# Edits to an antibody Fv against a bacterial DUF4404 family protein

The target was a bacterial DUF4404 family protein: MSENEKSKEINLEEAGRLIDELERDLAKVRGGSADVQRLRDEVETLRNVLKSPVRRDNWVTESLHAIRQQLDETVDEAVYEGMTISRYVAEVARILGL

The starting antibody Fv was: VH: EVQLVQSGAEVKKPGSSVKVSCKASGGTLSNSIISWVRQAPGQGLEWMGGIIPDKGLPNYAQKFQGRVTITADESTSTAYMELSSLRSEDTAVYYCARIDGGTGLGAFDSWGQGTLVTVSS VL: NFMLTQPHSVSESPGKTVTISCTRSSGKINRKVLYWYQQRPGSAPTTVIYRANKLASGVPDRFSGSIDSSSNSASLTISGLKTEDEADYYCQSFDFIAELVVFGGGTKLTVL

Predicted complex (target, then binder):
């Protein structure tokens, strides 16, 4: 494994830890609207993509975009939750160079 | 009800830095978003950036990227904003403002009293 | 990134109705993530309207908010205008994609 590939793998592990942390925080929130639940489902999808043994960068990029689109369309009673998801997703994108 | 109490007014020289504090009284900063908003004399509100204090995740308006640092100390329930390389145009009242994640309302419902920072040559 | 554009000033006589507009420059205005603040001289802003059309506690019901999708704008309407309504008013939204808090430029309301 080249040094560049080792650095990429470390960054993917860091991104995965951030999304695990986000999911734990979201799990503390009971109920919520269907729109908020879709956001939680999209975060879970990102986690699955980041941890997949056959992951591709375009899948991660597409998942990040889907979350951002869902945020723009649906956050109405959960601004704090929406801002939190947005901040985590941006940090994951920064870590991965996306 | 959480009250935000800011540090006192400051007079600064160009090229220096200022660090303004924002302490939560009657509660904590957990489950909050804290923003820093400034207002130059006779001007409107200008968002500088914010932080999710219990996550340590700041973000910044592009205009201030590279000059502003926003932090929080949960143990003291205090958020900070540091602005460097000060210029006369940075003369303003600096506010901290809080969104309470627990209410779900999404507005900035708590504002500090404001901190006047005067940058004079 | 989008901006929220407000008229710089509006004025009207006591007892009349005034409307302050807030127009989003790009992308569709969010029907629910839109807030209005009142700021009196020397004071921090206070919330008047939550989520486009919900009155904050203690705000008189002569204040109201609305969204007009066709003009991509929000409006704050004050009927039965009183001299105590003289203040600066700001609309505010979030750009969740750019991670920005967006304030309108503010409107000075004069009651004459």

Residues are numbered sequentially along each chain. All structures and outcomes here were computed, and none was measured in a laboratory.

The site was a largely helical surface, with hydrophobic target residues such as Leu71, Val75, Val79, Tyr80 and Met83 set among charged ones. The heavy chain met Tyr80 and Met83 through CDR-H1 and reached Arg87, Tyr88 and Asp25 through CDR-H2. The light chain touched Val79 through CDR-L1, while its CDR-L3 lay along the stretch from Arg68 to Arg87. This design served as the first running best.

1. Light-chain I97Y ranked far worse than the start. The CDR-L3 isoleucine had rested against target Arg68 and Asp72, and with tyrosine the Fv could not be placed reliably. The ring may have been too bulky for that spot, although there were no dependable new contacts to examine.

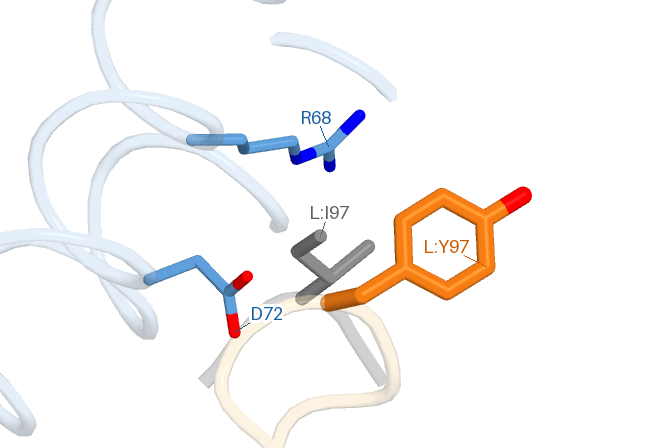
Light-chain I97Y laid onto the earlier pose, with the old side chain gray, the new one orange, and target Arg68 and Asp72 blue. Only one of the repeated predictions is pictured each time, with dashes for its possible hydrogen bonds; a bond that most other predictions lack is treated as absent in the text.

2. Heavy-chain G106F was computed to be strongly unfavorable. This CDR-H3 glycine had only grazed target Val79, and the variant had no convincing binding mode. Glycine takes little room and permits unusual backbone angles, so phenylalanine could have crowded the interface or distorted the loop.

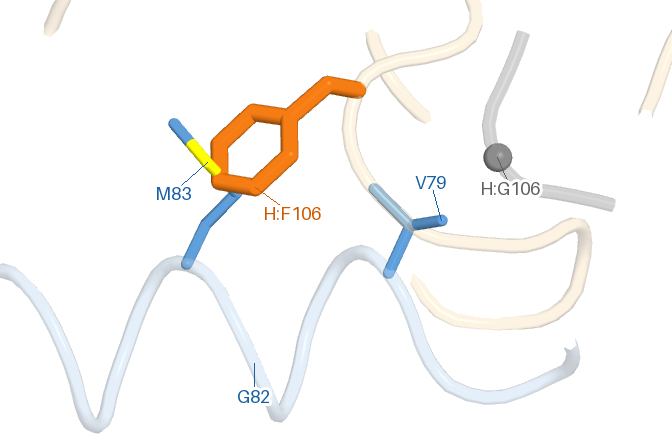
Heavy-chain G106F laid onto the earlier pose, near target Val79, Gly82 and Met83.

3. Light-chain F96W was predicted to improve binding greatly and became the running best. The CDR-L3 phenylalanine had lain against target Leu71, Val75, Gly82 and Met83. Tryptophan kept those contacts and added Asp72 and Val79, though a backbone hydrogen bond to Ser86 was lost. Its larger ring probably covered the hydrophobic patch more fully. Elsewhere, heavy-chain Asn31 gained a hydrogen bond to target Tyr80, and light-chain Glu99 a salt bridge to target Arg68.

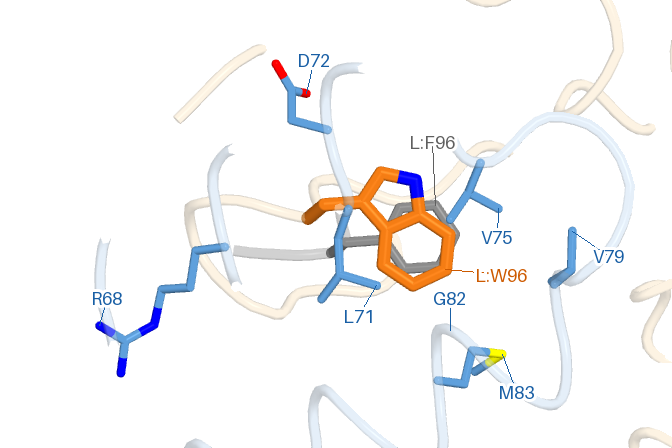
Light-chain F96W among target Leu71, Asp72, Val75, Val79, Gly82 and Met83.

4. Light-chain W96Y ranked far worse than the new running best. Tyrosine retained target Val75, Gly82 and Met83 and recovered the backbone bond to Ser86, but gave up Leu71, Asp72 and Val79. The Fv shifted, and light-chain Glu99 lost its salt bridge to target Arg68. In this background, the smaller ring seemed unable to maintain the same fit.

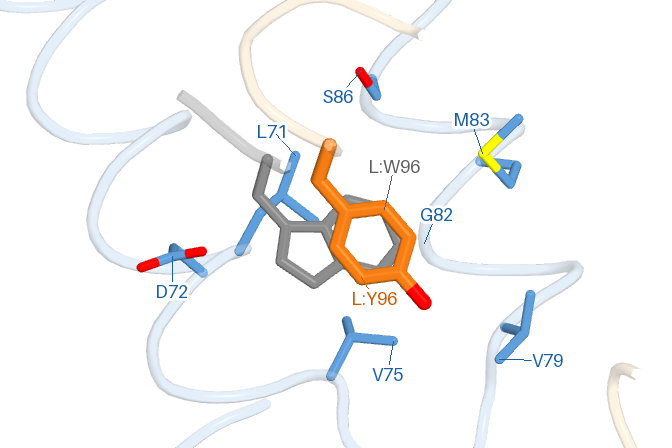
Light-chain W96Y with target Leu71, Asp72, Val75, Val79, Gly82, Met83 and Ser86.

5. Heavy-chain P58A was predicted to impair binding severely. The CDR-H2 proline had hydrogen-bonded to target Arg87 through its backbone, and the variant gave no trustworthy pose. Alanine offers the same carbonyl, so the likelier loss was the ring's restraint on the shape of the loop.

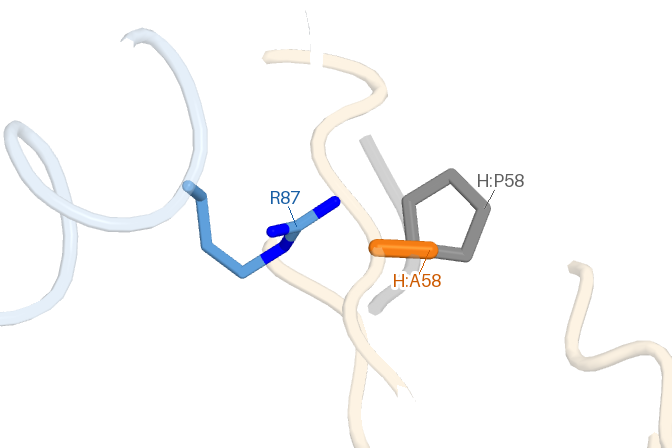
Heavy-chain P58A laid onto the earlier pose, beside target Arg87.

6. Heavy-chain N31D was computed to be unfavorable. The CDR-H1 asparagine had formed a hydrogen bond with target Tyr80, whereas aspartate scarcely reached it. Since the two are nearly the same size, the missing amide donor or the added charge was the probable cause.

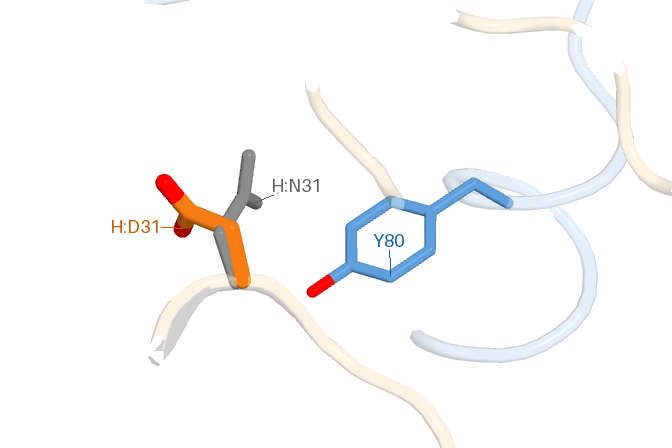
Heavy-chain N31D next to target Tyr80.

7. Light-chain F94L ranked about level with the running best and was not kept. Both side chains contacted target Met83 from CDR-L3, suggesting that an aliphatic group could stand in for the ring. Other contacts were exchanged: target Tyr80, for instance, bonded to the backbone of heavy-chain Ser32 instead of to heavy-chain Asn31.

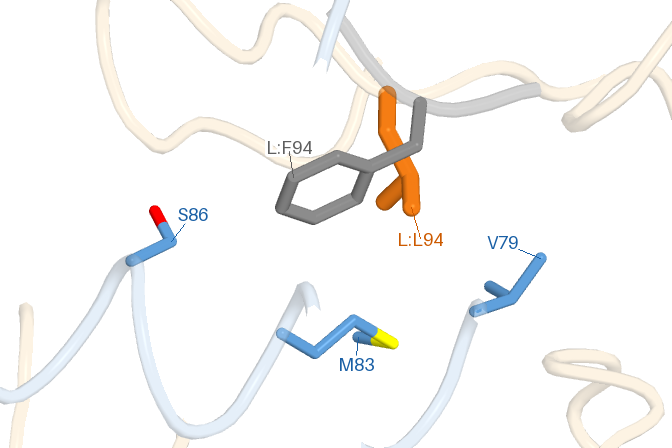
Light-chain F94L near target Val79, Met83 and Ser86.

8. Heavy-chain I33L ranked worse. Leucine met target Tyr80 and Met83 just as the CDR-H1 isoleucine had, so its own contacts did not explain the result. Nearby heavy-chain Asn31 lost its hydrogen bond to Tyr80, however, hinting that the different branching altered how that ring was seated.

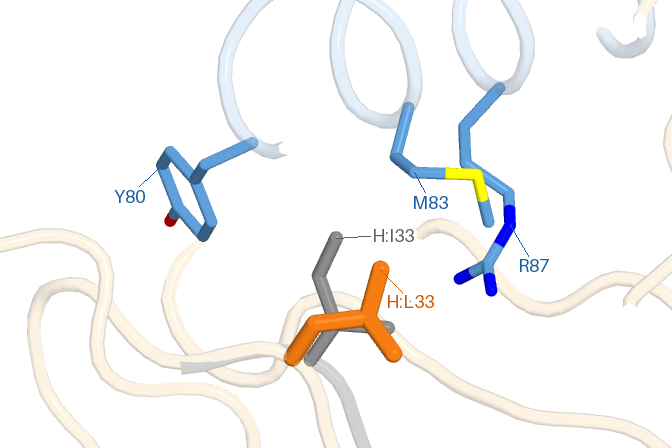
Heavy-chain I33L with target Tyr80, Met83 and Arg87.

9. Heavy-chain N59V was computed to be highly unfavorable. The CDR-H2 asparagine had both touched and hydrogen-bonded to target Arg87, and valine kept only the packing. The Fv moved, and heavy-chain Lys55 parted from target Glu21 and Tyr88. A polar partner for Arg87 may have helped hold this loop in register.

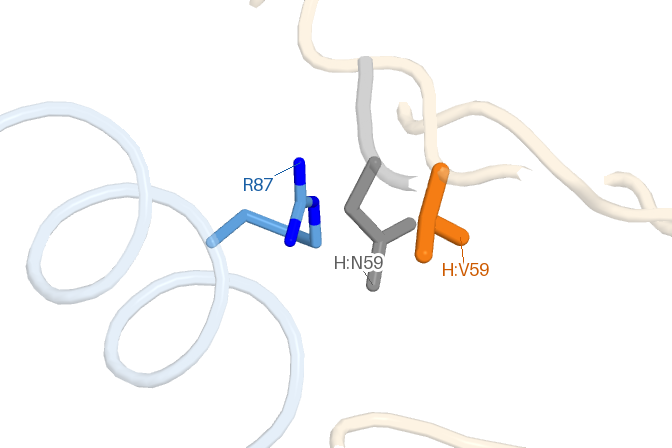
Heavy-chain N59V beside target Arg87.

10. Heavy-chain N59D left predicted binding essentially unchanged, and asparagine stayed. Aspartate remained against target Arg87 and replaced the hydrogen bond with a salt bridge. Taken with the valine variant, this suggested that a polar interaction mattered here, while a full charge added little.

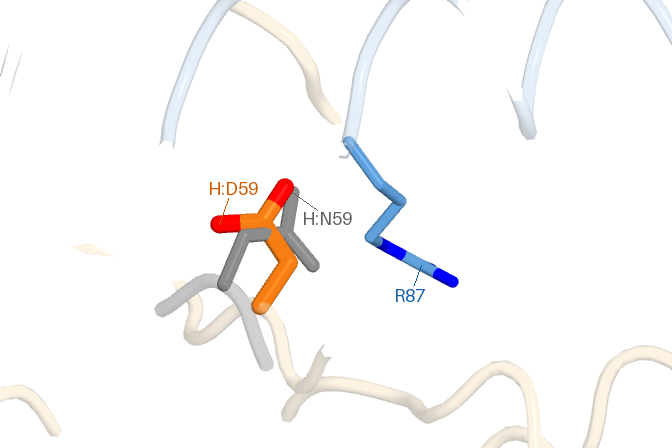
Heavy-chain N59D beside target Arg87.

11. Light-chain R51Y was computed to be roughly neutral and was not carried forward. The CDR-L2 arginine had only brushed target Glu77. Tyrosine bonded to that residue's backbone and lay against both Glu77 and Val79. These extra contacts brought no benefit, perhaps because a positive charge near an acidic loop was given up.

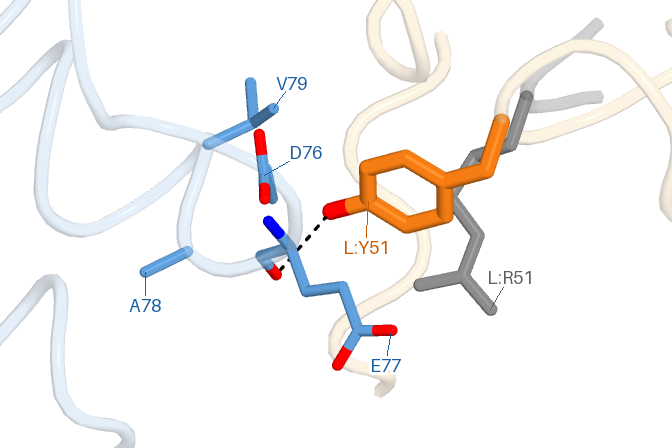
Light-chain R51Y near target Asp76, Glu77, Ala78 and Val79.

12. Light-chain E99D ranked better and joined light-chain F96W in the running best. The CDR-L3 glutamate had been contacting target Ala90 and pairing with Arg68. Aspartate instead formed a salt bridge with Arg87 and sat against Ser86, hydrogen-bonding to it. Light-chain Trp96 also gained a backbone bond to target Arg68. The shorter side chain apparently put the same charge in a more suitable place.

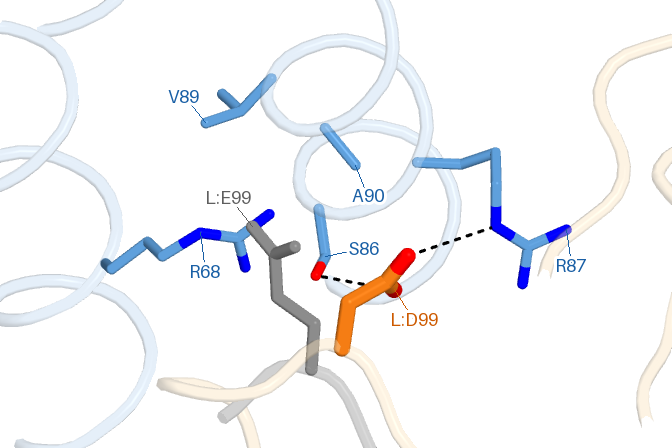
Light-chain E99D with target Arg68, Ser86, Arg87, Val89 and Ala90.

13. Light-chain V33K was predicted to impair binding sharply relative to that design. The CDR-L1 valine had nestled against target Val75, Asp76 and Val79. Lysine abandoned them for a salt bridge to Asp72 and a hydrogen bond to its backbone, while heavy-chain Ile99 lost touch with target Met83. The new polar contacts seemed a poor trade for compact hydrophobic packing.

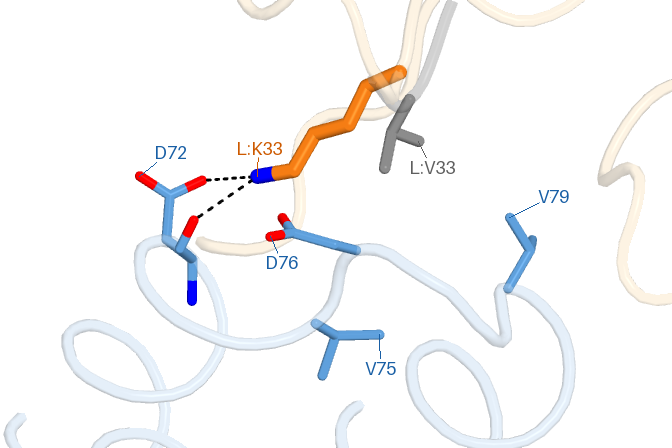
Light-chain V33K among target Asp72, Val75, Asp76 and Val79.

14. Heavy-chain G101W ranked far worse. Tryptophan packed against target Tyr80, which the CDR-H3 glycine had hardly reached. Although the light chain gained some contacts, heavy-chain Asn31, Ile52 and Lys55 lost their respective interactions with target Tyr80, Thr84 and Glu21. Accommodating the indole probably disturbed the rest of the heavy-chain interface.

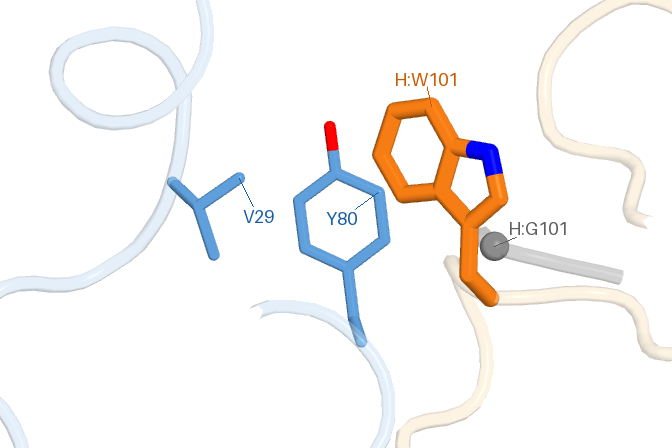
Heavy-chain G101W near target Val29 and Tyr80.

15. Light-chain D99Y was computed to be very unfavorable. Aspartate had engaged target Ser86 and Arg87, and no reliable complex emerged with tyrosine. The edit removed a charge and added bulk at once, so either could have been responsible.

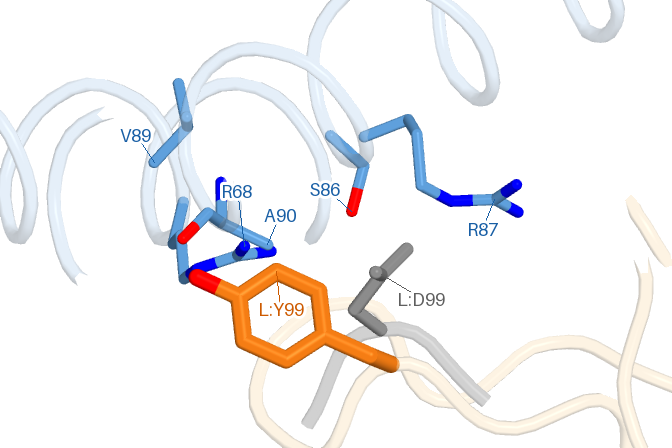
Light-chain D99Y laid onto the earlier pose, with target Arg68, Ser86, Arg87, Val89 and Ala90.

16. Light-chain W96Y, now alongside light-chain Asp99, ranked about the same as the running best, and tryptophan was retained. Tyrosine lost target Val79 and the backbone bond to Arg68, but this time held Leu71 and Asp72 as well as Val75, Gly82 and Met83. Only light-chain E99D separated this design from variant 4, so the aspartate may have steadied CDR-L3 enough to tolerate a smaller ring.

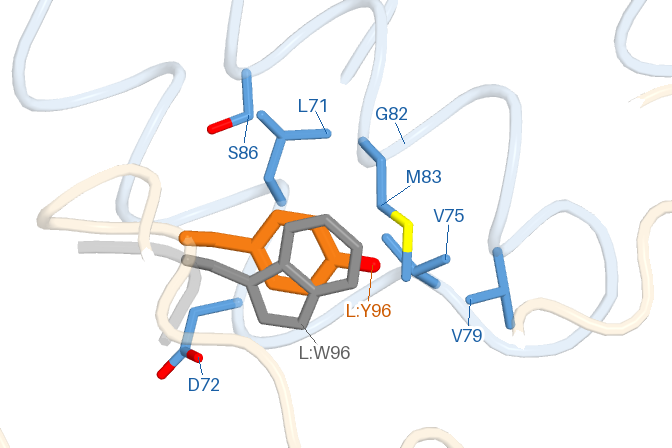
Light-chain W96Y among target Leu71, Asp72, Val75, Val79, Gly82, Met83 and Ser86.

17. Light-chain W96G was predicted to impair binding greatly. Of the tryptophan's broad footprint, only a glancing contact with target Leu71 remained, and light-chain Asn30 and Val33 both lost their hold on target Val75. Even with light-chain Asp99 present, this patch appeared to need a substantial side chain over it.

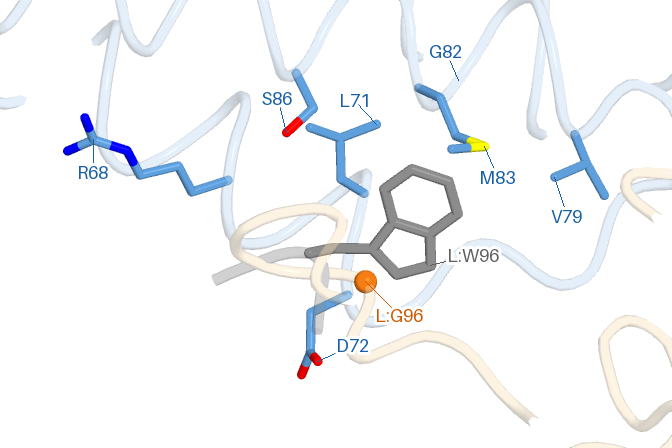
Light-chain W96G with target Arg68, Leu71, Asp72, Val79, Gly82, Met83 and Ser86.

The best design overall was variant 12, carrying light-chain F96W+E99D. It ranked far better than the start, and its interface was predicted with moderate confidence.

Its sequence was: VH: EVQLVQSGAEVKKPGSSVKVSCKASGGTLSNSIISWVRQAPGQGLEWMGGIIPDKGLPNYAQKFQGRVTITADESTSTAYMELSSLRSEDTAVYYCARIDGGTGLGAFDSWGQGTLVTVSS VL: NFMLTQPHSVSESPGKTVTISCTRSSGKINRKVLYWYQQRPGSAPTTVIYRANKLASGVPDRFSGSIDSSSNSASLTISGLKTEDEADYYCQSFDWIADLVVFGGGTKLTVL

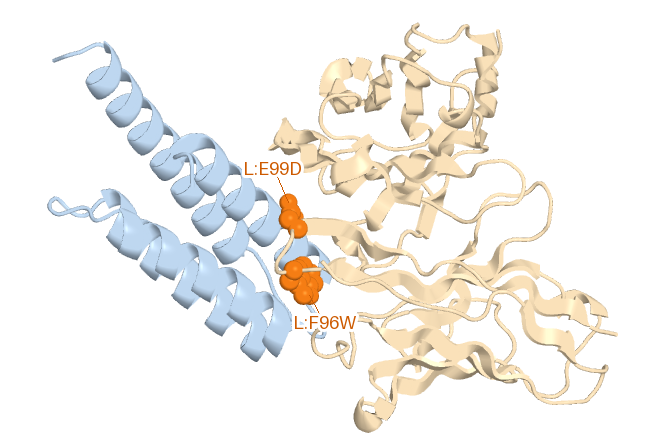
The whole final complex, with the target pale blue, the binder pale orange and the side chains of light-chain F96W+E99D as orange spheres.

Against this target, the predictions favored a large aromatic at light-chain 96, covering target Leu71, Val75, Val79, Gly82 and Met83. Tryptophan was the most dependable choice, and tyrosine matched it only alongside light-chain Asp99. Around that ring they favored hydrophobic side chains: valine at light-chain 33, isoleucine at light-chain 97 and heavy-chain 33, and either phenylalanine or leucine at light-chain 94.

The preferred polar contacts centered on target Arg87, with a short acid at light-chain 99, asparagine or aspartate at heavy-chain 59, and proline retained at heavy-chain 58. Target Tyr80 was better served by an amide than an acid at heavy-chain 31. Heavy-chain Ile52, Lys55 and Leu57 also formed part of the modelled interface, but were never varied.

The predictions disfavored bulky rings in place of heavy-chain Gly101 and Gly106 or light-chain Ile97 and Asp99, lysine at light-chain 33, and removal of a polar partner from target Arg87. They favored side chains that fitted the surface while preserving the surrounding interface, and a new contact alone was not enough to make a design rank better.